# Designing a minibinder against the EXLDI protein

The target was the EXLDI protein, or possibly one domain of it, with this sequence: MYYKRVELKVTNQGIHEHKIFQGVKIFSRSKLSKDQKSILTQKIYLTPKQNIVYYQRTDVNYDQNWQHKKDYYELAYDQLDREIVFKVCQDFDELCPFLESELLEKLKEKQAAGKFFEKLDI

Its binding site had two parts. The strands offered an exposed backbone edge and basic side chains, including Lys25, Lys43 and Arg57. Beside them, a loop and a helical stretch formed an aromatic surface around Tyr62, Tyr72, Tyr73 and Tyr77.

The starting binder was a helical protein of 92 residues: NDDDLEDDLILLRRRVKFFKRIAEELAKKNSDLEEALDFIEALLIKVEFLIKIYKGIPENDDEEKKKIRKQLEKYKKEFKEIVEELIEKIEQ

This is the structural model for those sequences.
Amino acid sequence: MYYKRVELKVTNQGIHEHKIFQGVKIFSRSKLSKDQKSILTQKIYLTPKQNIVYYQRTDVNYDQNWQHKKDYYELAYDQLDREIVFKVCQDFDELCPFLESELLEKLKEKQAAGKFFEKLDI
Amino acid sequence: NDDDLEDDLILLRRRVKFFKRIAEELAKKNSDLEEALDFIEALLIKVEFLIKIYKGIPENDDEEKKKIRKQLEKYKKEFKEIVEELIEKIEQ
């Protein structure tokens, strides 16, 4: 079975939710924000019903240089700054606010070719 | 399967490393902070070891990942207590 039980935690305004679904991860990456203060982690899953699950979390980049002592307090209590996006959609084009068009076209191309779930006779 | 676990482990390691640098700098000027530095250093070793264990388990071993998550949450609580003590001593 390609699909696994996936558990993700989503926290918004102090409310904790556990998103539980059957899925296969088809994309994952982490990148620095433009100002280098944050690390953006993006994950995409497919479900058995062929829905697309998009997950995005933003974490503080603790490798950056900090010059002000008061910033240490803010970094100790950074939970309020986190942004988590959890979106279930049917079409990769619904992810255009989050992903560059070149990547979306590659994902659509791979979906059309059926290459997320190839059975190989080897 | 806990798909946040690895990201959370790496995040905690980065936070602990950052506060270790802060504590090292501050302890040069205030010997009262040396105990907090010792605790942060010990915690970093524990977190690094937990990450090493995580990398050695089978990818789909949900029961081992649950044990690692439980330990991670314990270390997050330990980290919070150390940082709160550090901040309190800085403000005096």
């Amino acid at each position: 079975m390609y699909y696994k039980r996936v558990e993700l935690k989503v926290t918004n305004q102090g409310i904790h939710e556990h998103k539980i679904f059957q899925g296969v991860k088809i994309f994952s990456r982490s990148k620095l924000s433009k100002d280098q203060k944050s690390i953006l982690t993006q994950k995409i899953y497919l479900t058995p019903k062929q829905n697309i699950v998009y997950y995005q979390r933003t974490d503080v980049n603790y490798d950056q240089n900090w010059q002000h002592k008061k910033d240490y307090y803010e970094l100790a209590y950074d939970q309020l700054d986190r942004e988590i996006v959890f979106k279930v959609c049917q079409d990769f084009d619904e992810l255009c606010p989050f992903l560059e068009s070149e990547l979306l076209e590659k994902l659509k191309e791979k979906q059309a070719a059926g290459k997320f779930f190839e059975k190989l006779d080897i | 399967n806990d798909d946040d676990l690895e990201d959370d482990l790496i995040l905690l390691r980065r936070r602990v490393k950052f506060f270790k640098r802060i504590a090292e700098e501050l302890a040069k000027k205030n010997s009262d902070l040396e105990e907090a530095l010792d605790f942060i250093e010990a915690l970093l070793i524990k977190v690094e070891f937990l990450i090493k264990i995580y990398k050695g388990i089978p990818e789909n071993d949900d029961e081992e990942k649950k044990k690692i998550r439980k330990q991670l949450e314990k270390y997050k609580k330990e980290f919070k207590e150390i940082v709160e003590e550090l901040i309190e001593k800085i403000e005096q």

All structures and effects on binding were computed predictions, not measurements. Each variant was built from and compared with the reference, the best design up to that point. Edited residues always belonged to the binder.

## The first helix and its flanks

The first variant changed aspartate 8 to tryptophan and phenylalanine 19 to tyrosine. Asp8 had formed a salt bridge with target Arg57, and Phe19 had rested on target Ala76. With these edits, predicted binding weakened sharply, and the binder could not be placed reliably. Losing the charge pair was a plausible cause.

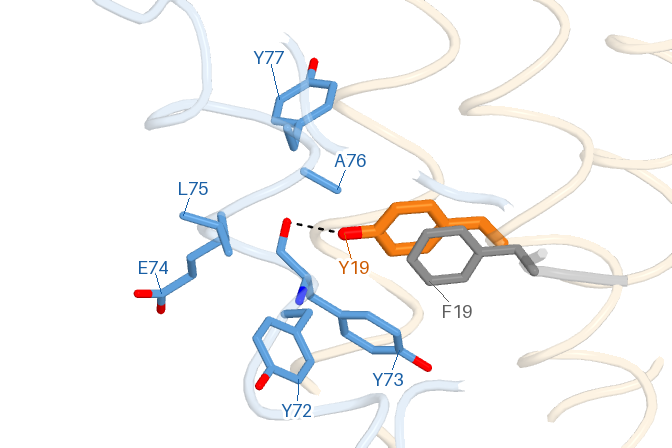
Phenylalanine 19 to tyrosine, with the old side chain gray, the new one orange and target residues Tyr72 to Tyr77 blue. In every panel, a dashed line is a polar contact in that particular model; the text counts only contacts that most of the models share.

Next came arginine 14 to tryptophan, phenylalanine 19 to leucine and isoleucine 87 to tryptophan. On the target, Arg14 had touched Ile39 and Tyr62 and paired with Asp63, Phe19 had met Ala76, and Ile87 had lain against Tyr73 and Tyr77. The combination tended to worsen modelled binding. No dependable pose emerged; perhaps the two indole rings were too bulky.

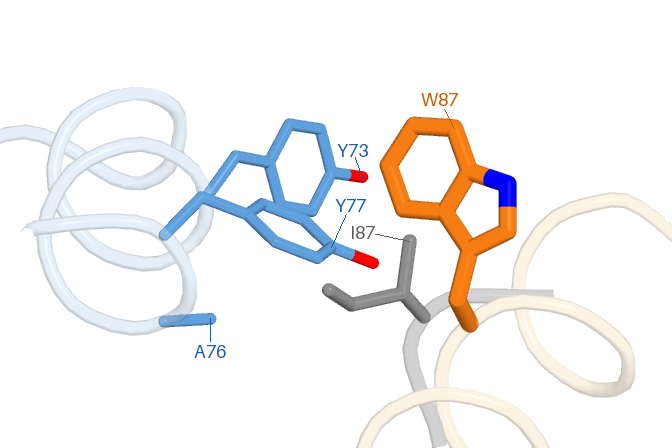
Isoleucine 87 to tryptophan, overlaid on the reference pose near target Tyr73, Ala76 and Tyr77.

Asparagine 1 to tryptophan accompanied glutamate 25 to tryptophan. Asn1 had made backbone hydrogen bonds with target Arg5 and Glu7, while Glu25 had no steady partner. The pair appeared highly detrimental to predicted binding. The pose was uncertain, possibly because a large terminal ring disturbed the backbone pairing.

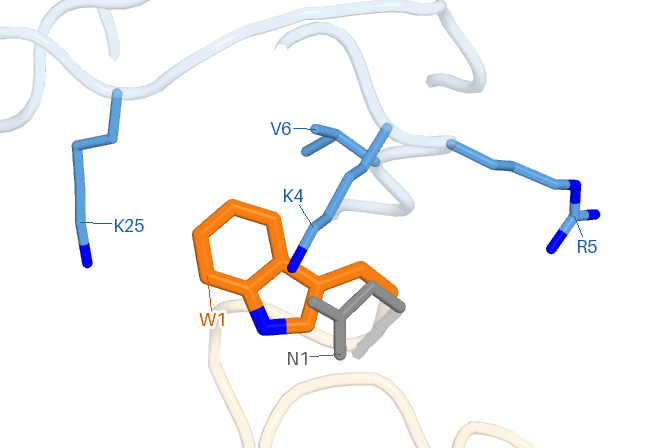
Asparagine 1 to tryptophan near target Arg5, Val6 and Lys25.

Aspartate 8 to leucine, leucine 11 to alanine and glutamate 91 to tryptophan followed. Asp8 had paired with target Arg57, Leu11 had pressed against target Asp59 and Tyr62, and Glu91 had grazed target Tyr73. In the model, these edits left the binder much worse at binding. Its placement was unresolved, but removing both a charge and a hydrophobic contact probably mattered.

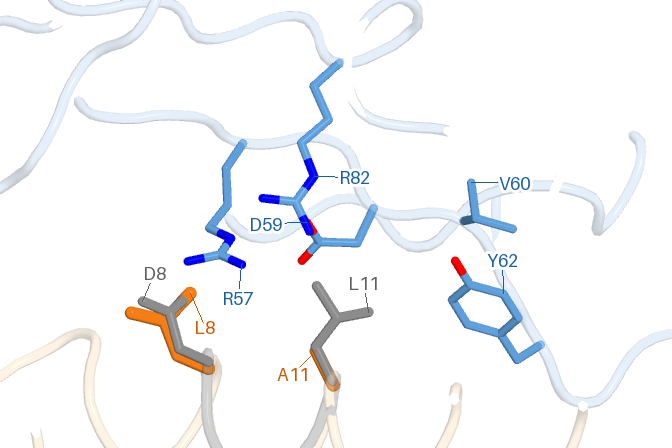
Leucine 11 to alanine and aspartate 8 to leucine, overlaid on the reference pose near target Arg57, Asp59 and Tyr62.

Another variant combined aspartate 7 to glutamate, arginine 15 to tyrosine and glutamate 84 to asparagine. Asp7 had paired with target Lys43, and Glu84 had brushed target Tyr77. Arg15 had touched target Tyr62, bonded to the Ala76 backbone and paired with Asp78. With these edits, computed binding fell steeply, leaving no trustworthy contacts to explain why.

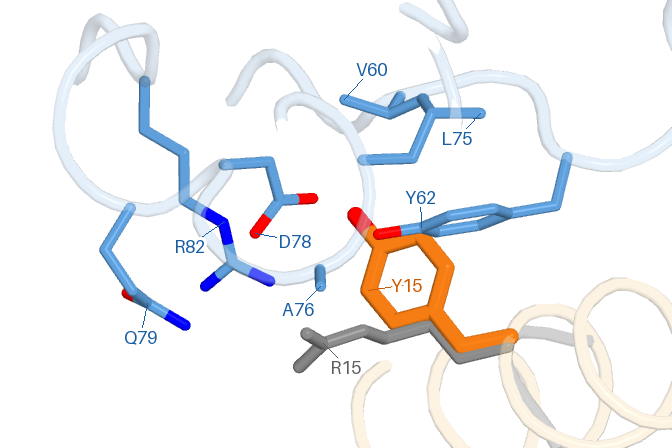
Arginine 15 to tyrosine, overlaid on the reference pose near target Tyr62, Ala76 and Asp78.

Consider aspartate 2 to leucine, glutamate 59 to asparagine and glutamate 91 to tyrosine. Asp2 and Glu91 had only skimmed target Glu7 and Tyr73, respectively, and Glu59 had no lasting contact. The set greatly worsened predicted binding and gave no reliable pose. Such faint contacts did not explain the loss.

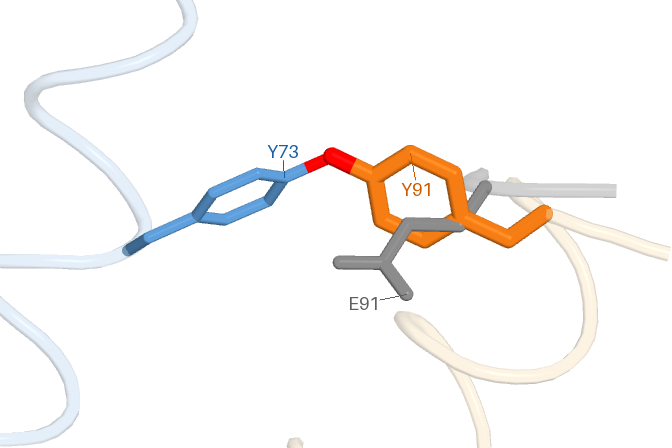
Glutamate 91 to tyrosine, overlaid on the reference pose beside target Tyr73.

Arginine 15 to methionine came with lysine 76 to tyrosine. Arg15 had engaged target Tyr62, Ala76 and Asp78, whereas Lys76 had no steady partner. The pair appeared beneficial to predicted binding, and this variant became the reference. Met15 kept only the Tyr62 contact, and Tyr76 reached target Leu80. Binder Leu11 and Ile90 gained contacts with target Gln79 and Tyr72, although binder Asp4 and Arg14 lost salt bridges. Added nonpolar packing may have outweighed the polar losses, but neither edit was tested alone.

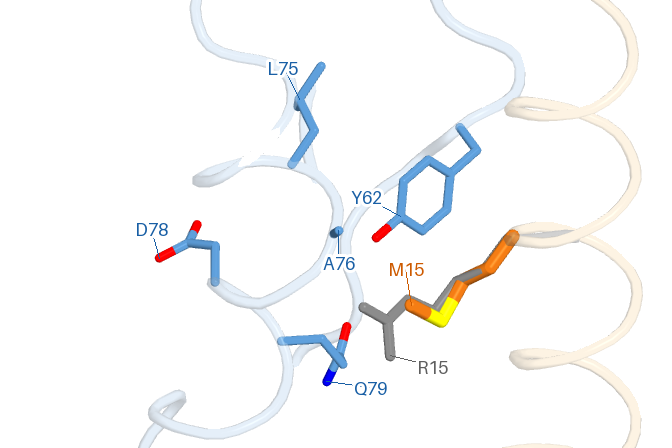
Arginine 15 to methionine near target Tyr62, Ala76 and Asp78.

## The strand edge and the surrounding charges

Asparagine 1 to glutamate and aspartate 8 to arginine altered residues that had bonded to the target's Arg5 and Glu7 backbone and to Arg57, respectively. In the model, the binder became far worse at binding. No pose was dependable; repulsion between the new arginine and target Arg57 was one likely factor.

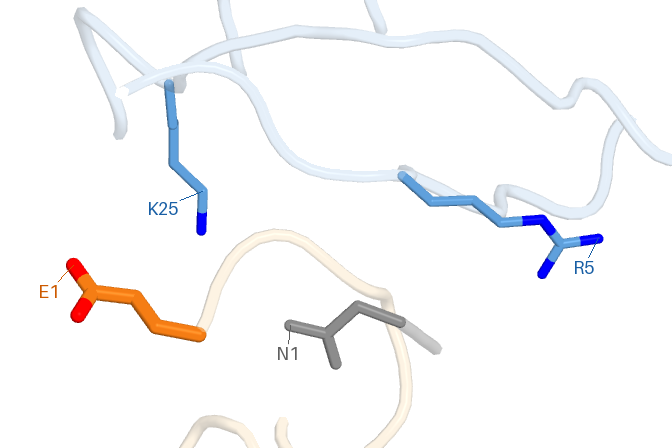
Asparagine 1 to glutamate, overlaid on the reference pose near target Arg5 and Lys25.

Asparagine 1 to serine was paired with aspartate 3 to serine. Both old residues had hydrogen-bonded to the target's strand edge, and Asp3 had also paired with target Lys25 and contacted Val6, Lys43 and Tyr45. With both serines, predicted binding weakened greatly. The pose shifted, with Ser1 against target Arg5 and Ser3 making only glancing contacts. Losing the acidic anchor probably contributed.

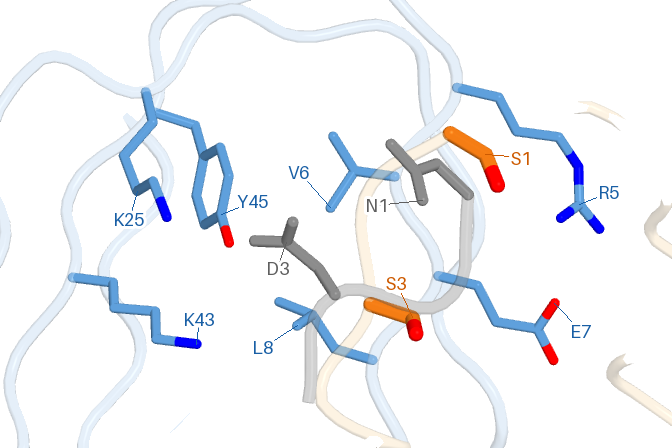
Aspartate 3 to serine and asparagine 1 to serine near target Arg5, Glu7, Lys25 and Tyr45.

Consider arginine 21 to glutamine and lysine 80 to glutamate. In this reference Arg21 had no steady contact, and Lys80 lightly touched target Tyr77 and Leu80. The pair worsened computed binding severely. Gln21 stayed free, Glu80 grazed Leu80, binder Phe19 lost target Leu75, and binder Arg14 regained target Asp63. These small changes did not account for the drop.

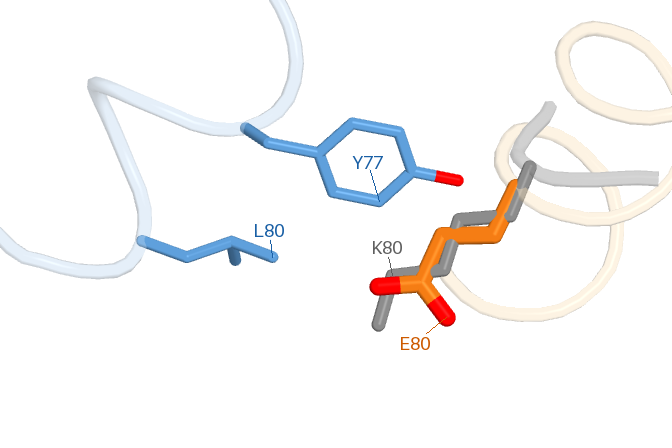
Lysine 80 to glutamate near target Tyr77 and Leu80.

Aspartate 8 to isoleucine and glutamate 84 to tyrosine replaced the partner of target Arg57 and a marginal neighbour of target Tyr77. They appeared strongly detrimental to modelled binding. The pose was unresolved, though isoleucine's inability to form a salt bridge suggested a cause.

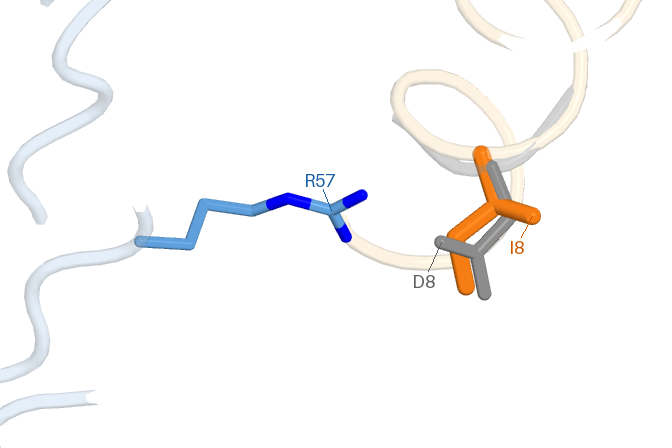
Aspartate 8 to isoleucine, overlaid on the reference pose beside target Arg57.

Aspartate 3 to glycine, aspartate 8 to asparagine and glutamate 84 to glutamine neutralized three acids. These had met the target's strands around Lys25, its Arg57 and, faintly, its Tyr77. In the model, the binder bound far less well. In a shifted pose, Gly3 kept only a backbone bond to target Lys43, Asn8 hydrogen-bonded to Arg57, and Gln84 still brushed Tyr77. Neutral hydrogen bonds seemed a poor substitute for charge pairs.

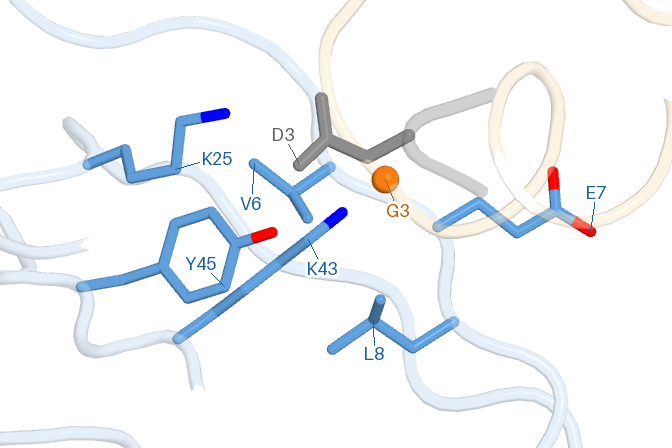
Aspartate 3 to glycine near target Glu7, Lys25, Lys43 and Tyr45.

Next were aspartate 3 to tryptophan, phenylalanine 19 to leucine and glutamate 73 to leucine. Asp3 had held the network around target Lys25, Phe19 had covered target Leu75 and Ala76, and Glu73 had just reached target Lys9. With these edits, predicted binding dropped sharply and no pose was reliable. Tryptophan probably suited the polar strand site badly.

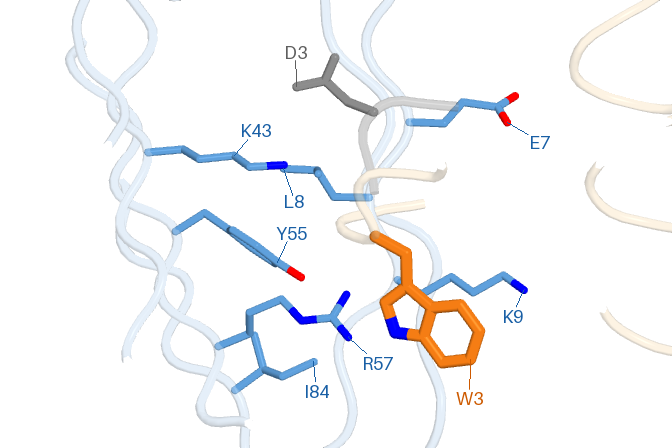
Aspartate 3 to tryptophan, overlaid on the reference pose near target Glu7, Lys43 and Tyr55.

Consider aspartate 8 to glutamate and arginine 21 to glutamine, which lengthened the partner of target Arg57 and changed an unengaged residue. Expected binding became much worse, and the placement uncertain. The acid's reach may have mattered, but Gln21 had also featured in an earlier loss, so the blame could not be assigned.

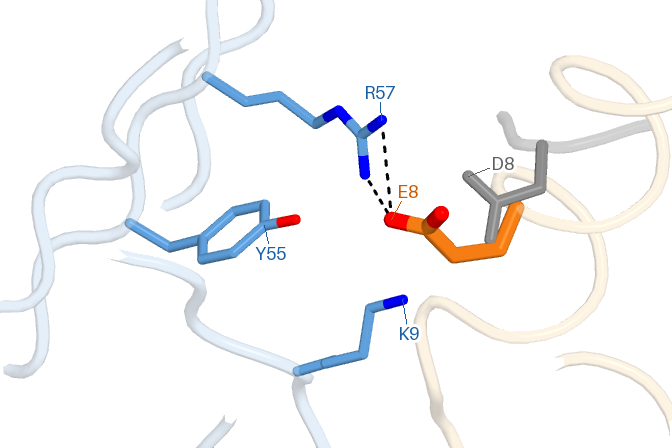
Aspartate 8 to glutamate near target Lys9, Tyr55 and Arg57.

## The two ends of the interface

Asparagine 1 to serine returned, now with isoleucine 22 to glutamate and valine 83 to serine. Asn1 had bonded to the target's strand edge, Ile22 had leaned on target Tyr72, and Val83 had grazed target Ala76. The trio appeared beneficial to computed binding and was carried into a new reference.

Ser1 rested on target Arg5, and Ser83 had no steady contact. Glu22 formed a salt bridge with target Lys69 and a hydrogen bond with Tyr73. The pose shifted, and binder Asp2 took over the strand pairing and target Lys25 from its neighbours. The new polar contacts and altered register may both have helped, though no edit was isolated.

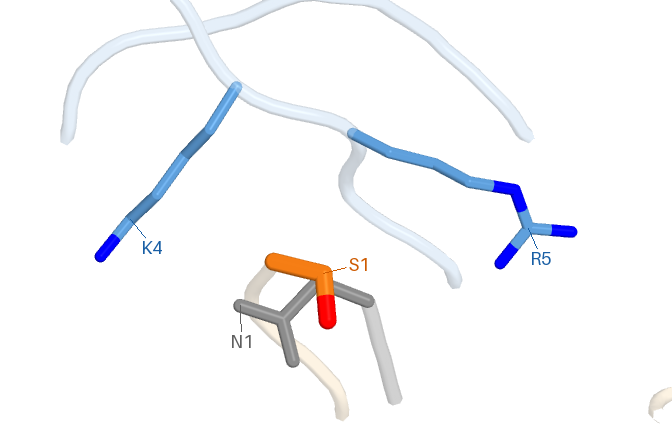
Asparagine 1 to serine near target Lys4 and Arg5.

Aspartate 8 to glutamate was then combined with tyrosine 54 to phenylalanine and aspartate 62 to isoleucine. The two acids had paired with target Arg57 and Arg5, and Tyr54 had hydrogen-bonded to target Glu7. In the model, the binder was left much worse at binding, without a dependable pose. Removing a hydroxyl and a charge plausibly loosened its hold on the strand.

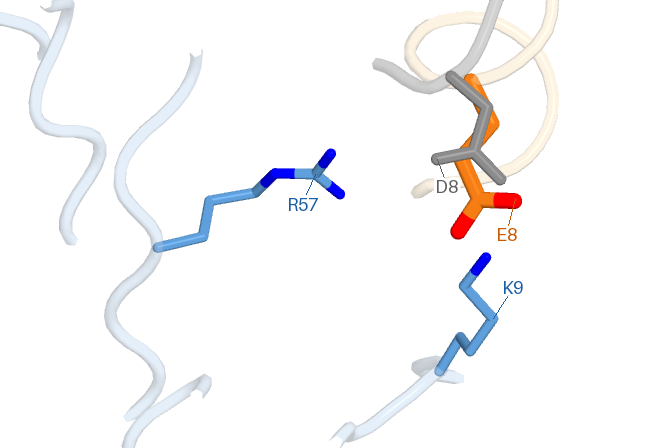
Aspartate 8 to glutamate near target Lys9 and Arg57.

Glutamate 59 to aspartate, lysine 80 to arginine and isoleucine 90 to leucine changed residues that had contacted target Arg5, Asp81 and Tyr73, respectively. With these edits, predicted binding held steady, and the reference was kept. Asp59 still touched Arg5 and Arg80 preserved the Asp81 salt bridge, while Leu90 lost its contact. Conserving the charges may explain the tolerance.

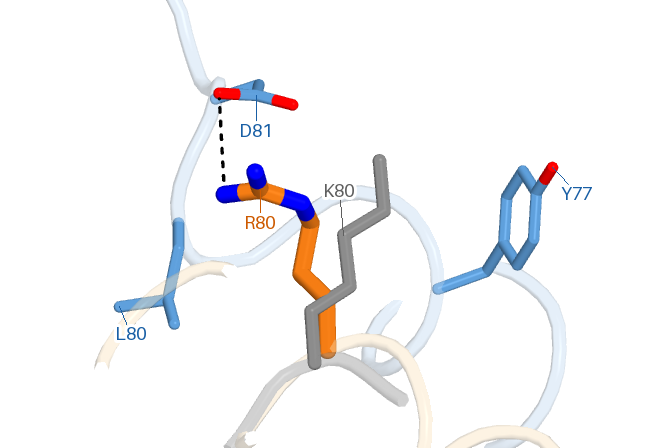
Lysine 80 to arginine near target Tyr77, Leu80 and Asp81.

Consider aspartate 2 to glycine, aspartate 4 to glutamate and glutamate 22 to glutamine. On the target, Asp2 had held the strand edge, Lys25 and Tyr45; Asp4 had met Leu8 and the Lys9 backbone; and Glu22 had engaged Lys69 and Tyr73. The edits greatly worsened modelled binding. No reliable pose remained, perhaps because two salt-bridging acids were gone.

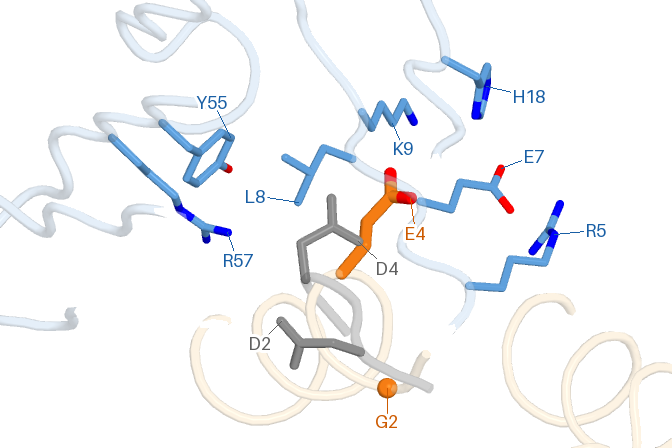
Aspartate 4 to glutamate and aspartate 2 to glycine near target Arg5, Glu7, Leu8 and Lys9.

Leucine 5 to arginine came with glutamate 59 to aspartate and lysine 65 to histidine. Leu5 had no steady partner, Glu59 had touched target Arg5, and Lys65 had sat near that same positive charge. The set appeared very detrimental to predicted binding and left the pose unresolved. The contacts offered no clear explanation, although Asp59 had been tolerated earlier.

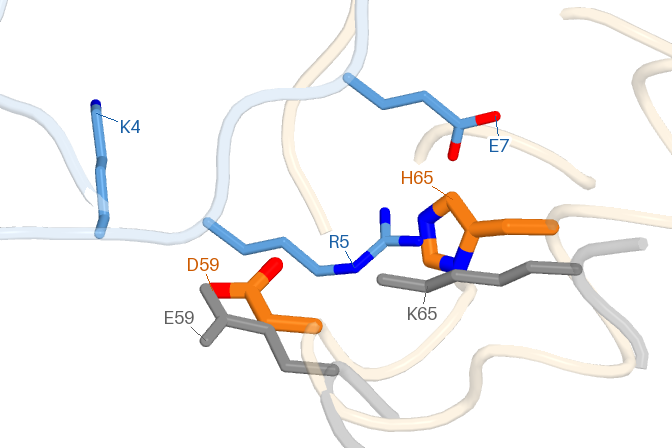
Glutamate 59 to aspartate and lysine 65 to histidine, overlaid on the reference pose near target Lys4, Arg5 and Glu7.

## The whole interface

The best design carried Ser1, Met15, Glu22, Tyr76 and Ser83, and was predicted to bind far better than the start: SDDDLEDDLILLRRMVKFFKREAEELAKKNSDLEEALDFIEALLIKVEFLIKIYKGIPENDDEEKKKIRKQLEKYYKEFKEISEELIEKIEQ

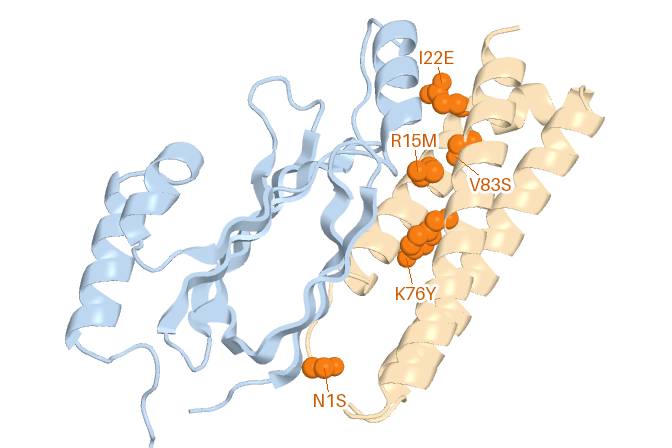
The final complex, with the target pale blue, the binder pale orange and side chains that differ from the start as orange spheres.

Along the target's strands, the predictions favored short acidic side chains. Binder Asp2 paired with the strand edge and target Lys25, Asp4 bonded to the target's Lys9 backbone, and Asp7 and Asp8 met target Lys43 and Arg57. Binder Tyr54, Asp62, Arg69 and Glu73 added polar contacts with target Arg5, Glu7 and Lys9.

Over the target's tyrosines, they favored nonpolar side chains, as at binder Leu11, Met15, Phe18 and Ile87. Complementary charges bordered this patch, with binder Arg14, Glu22 and Lys80 facing target Asp63, Lys69 and Asp81.

The predictions disfavored stripping acids from the binder's N-terminal segment, introducing tryptophans and making position 80 acidic. Every variant that replaced binder Asp8 also fared far worse, even with glutamate. Because edits always came in groups, each of these preferences remained an inference.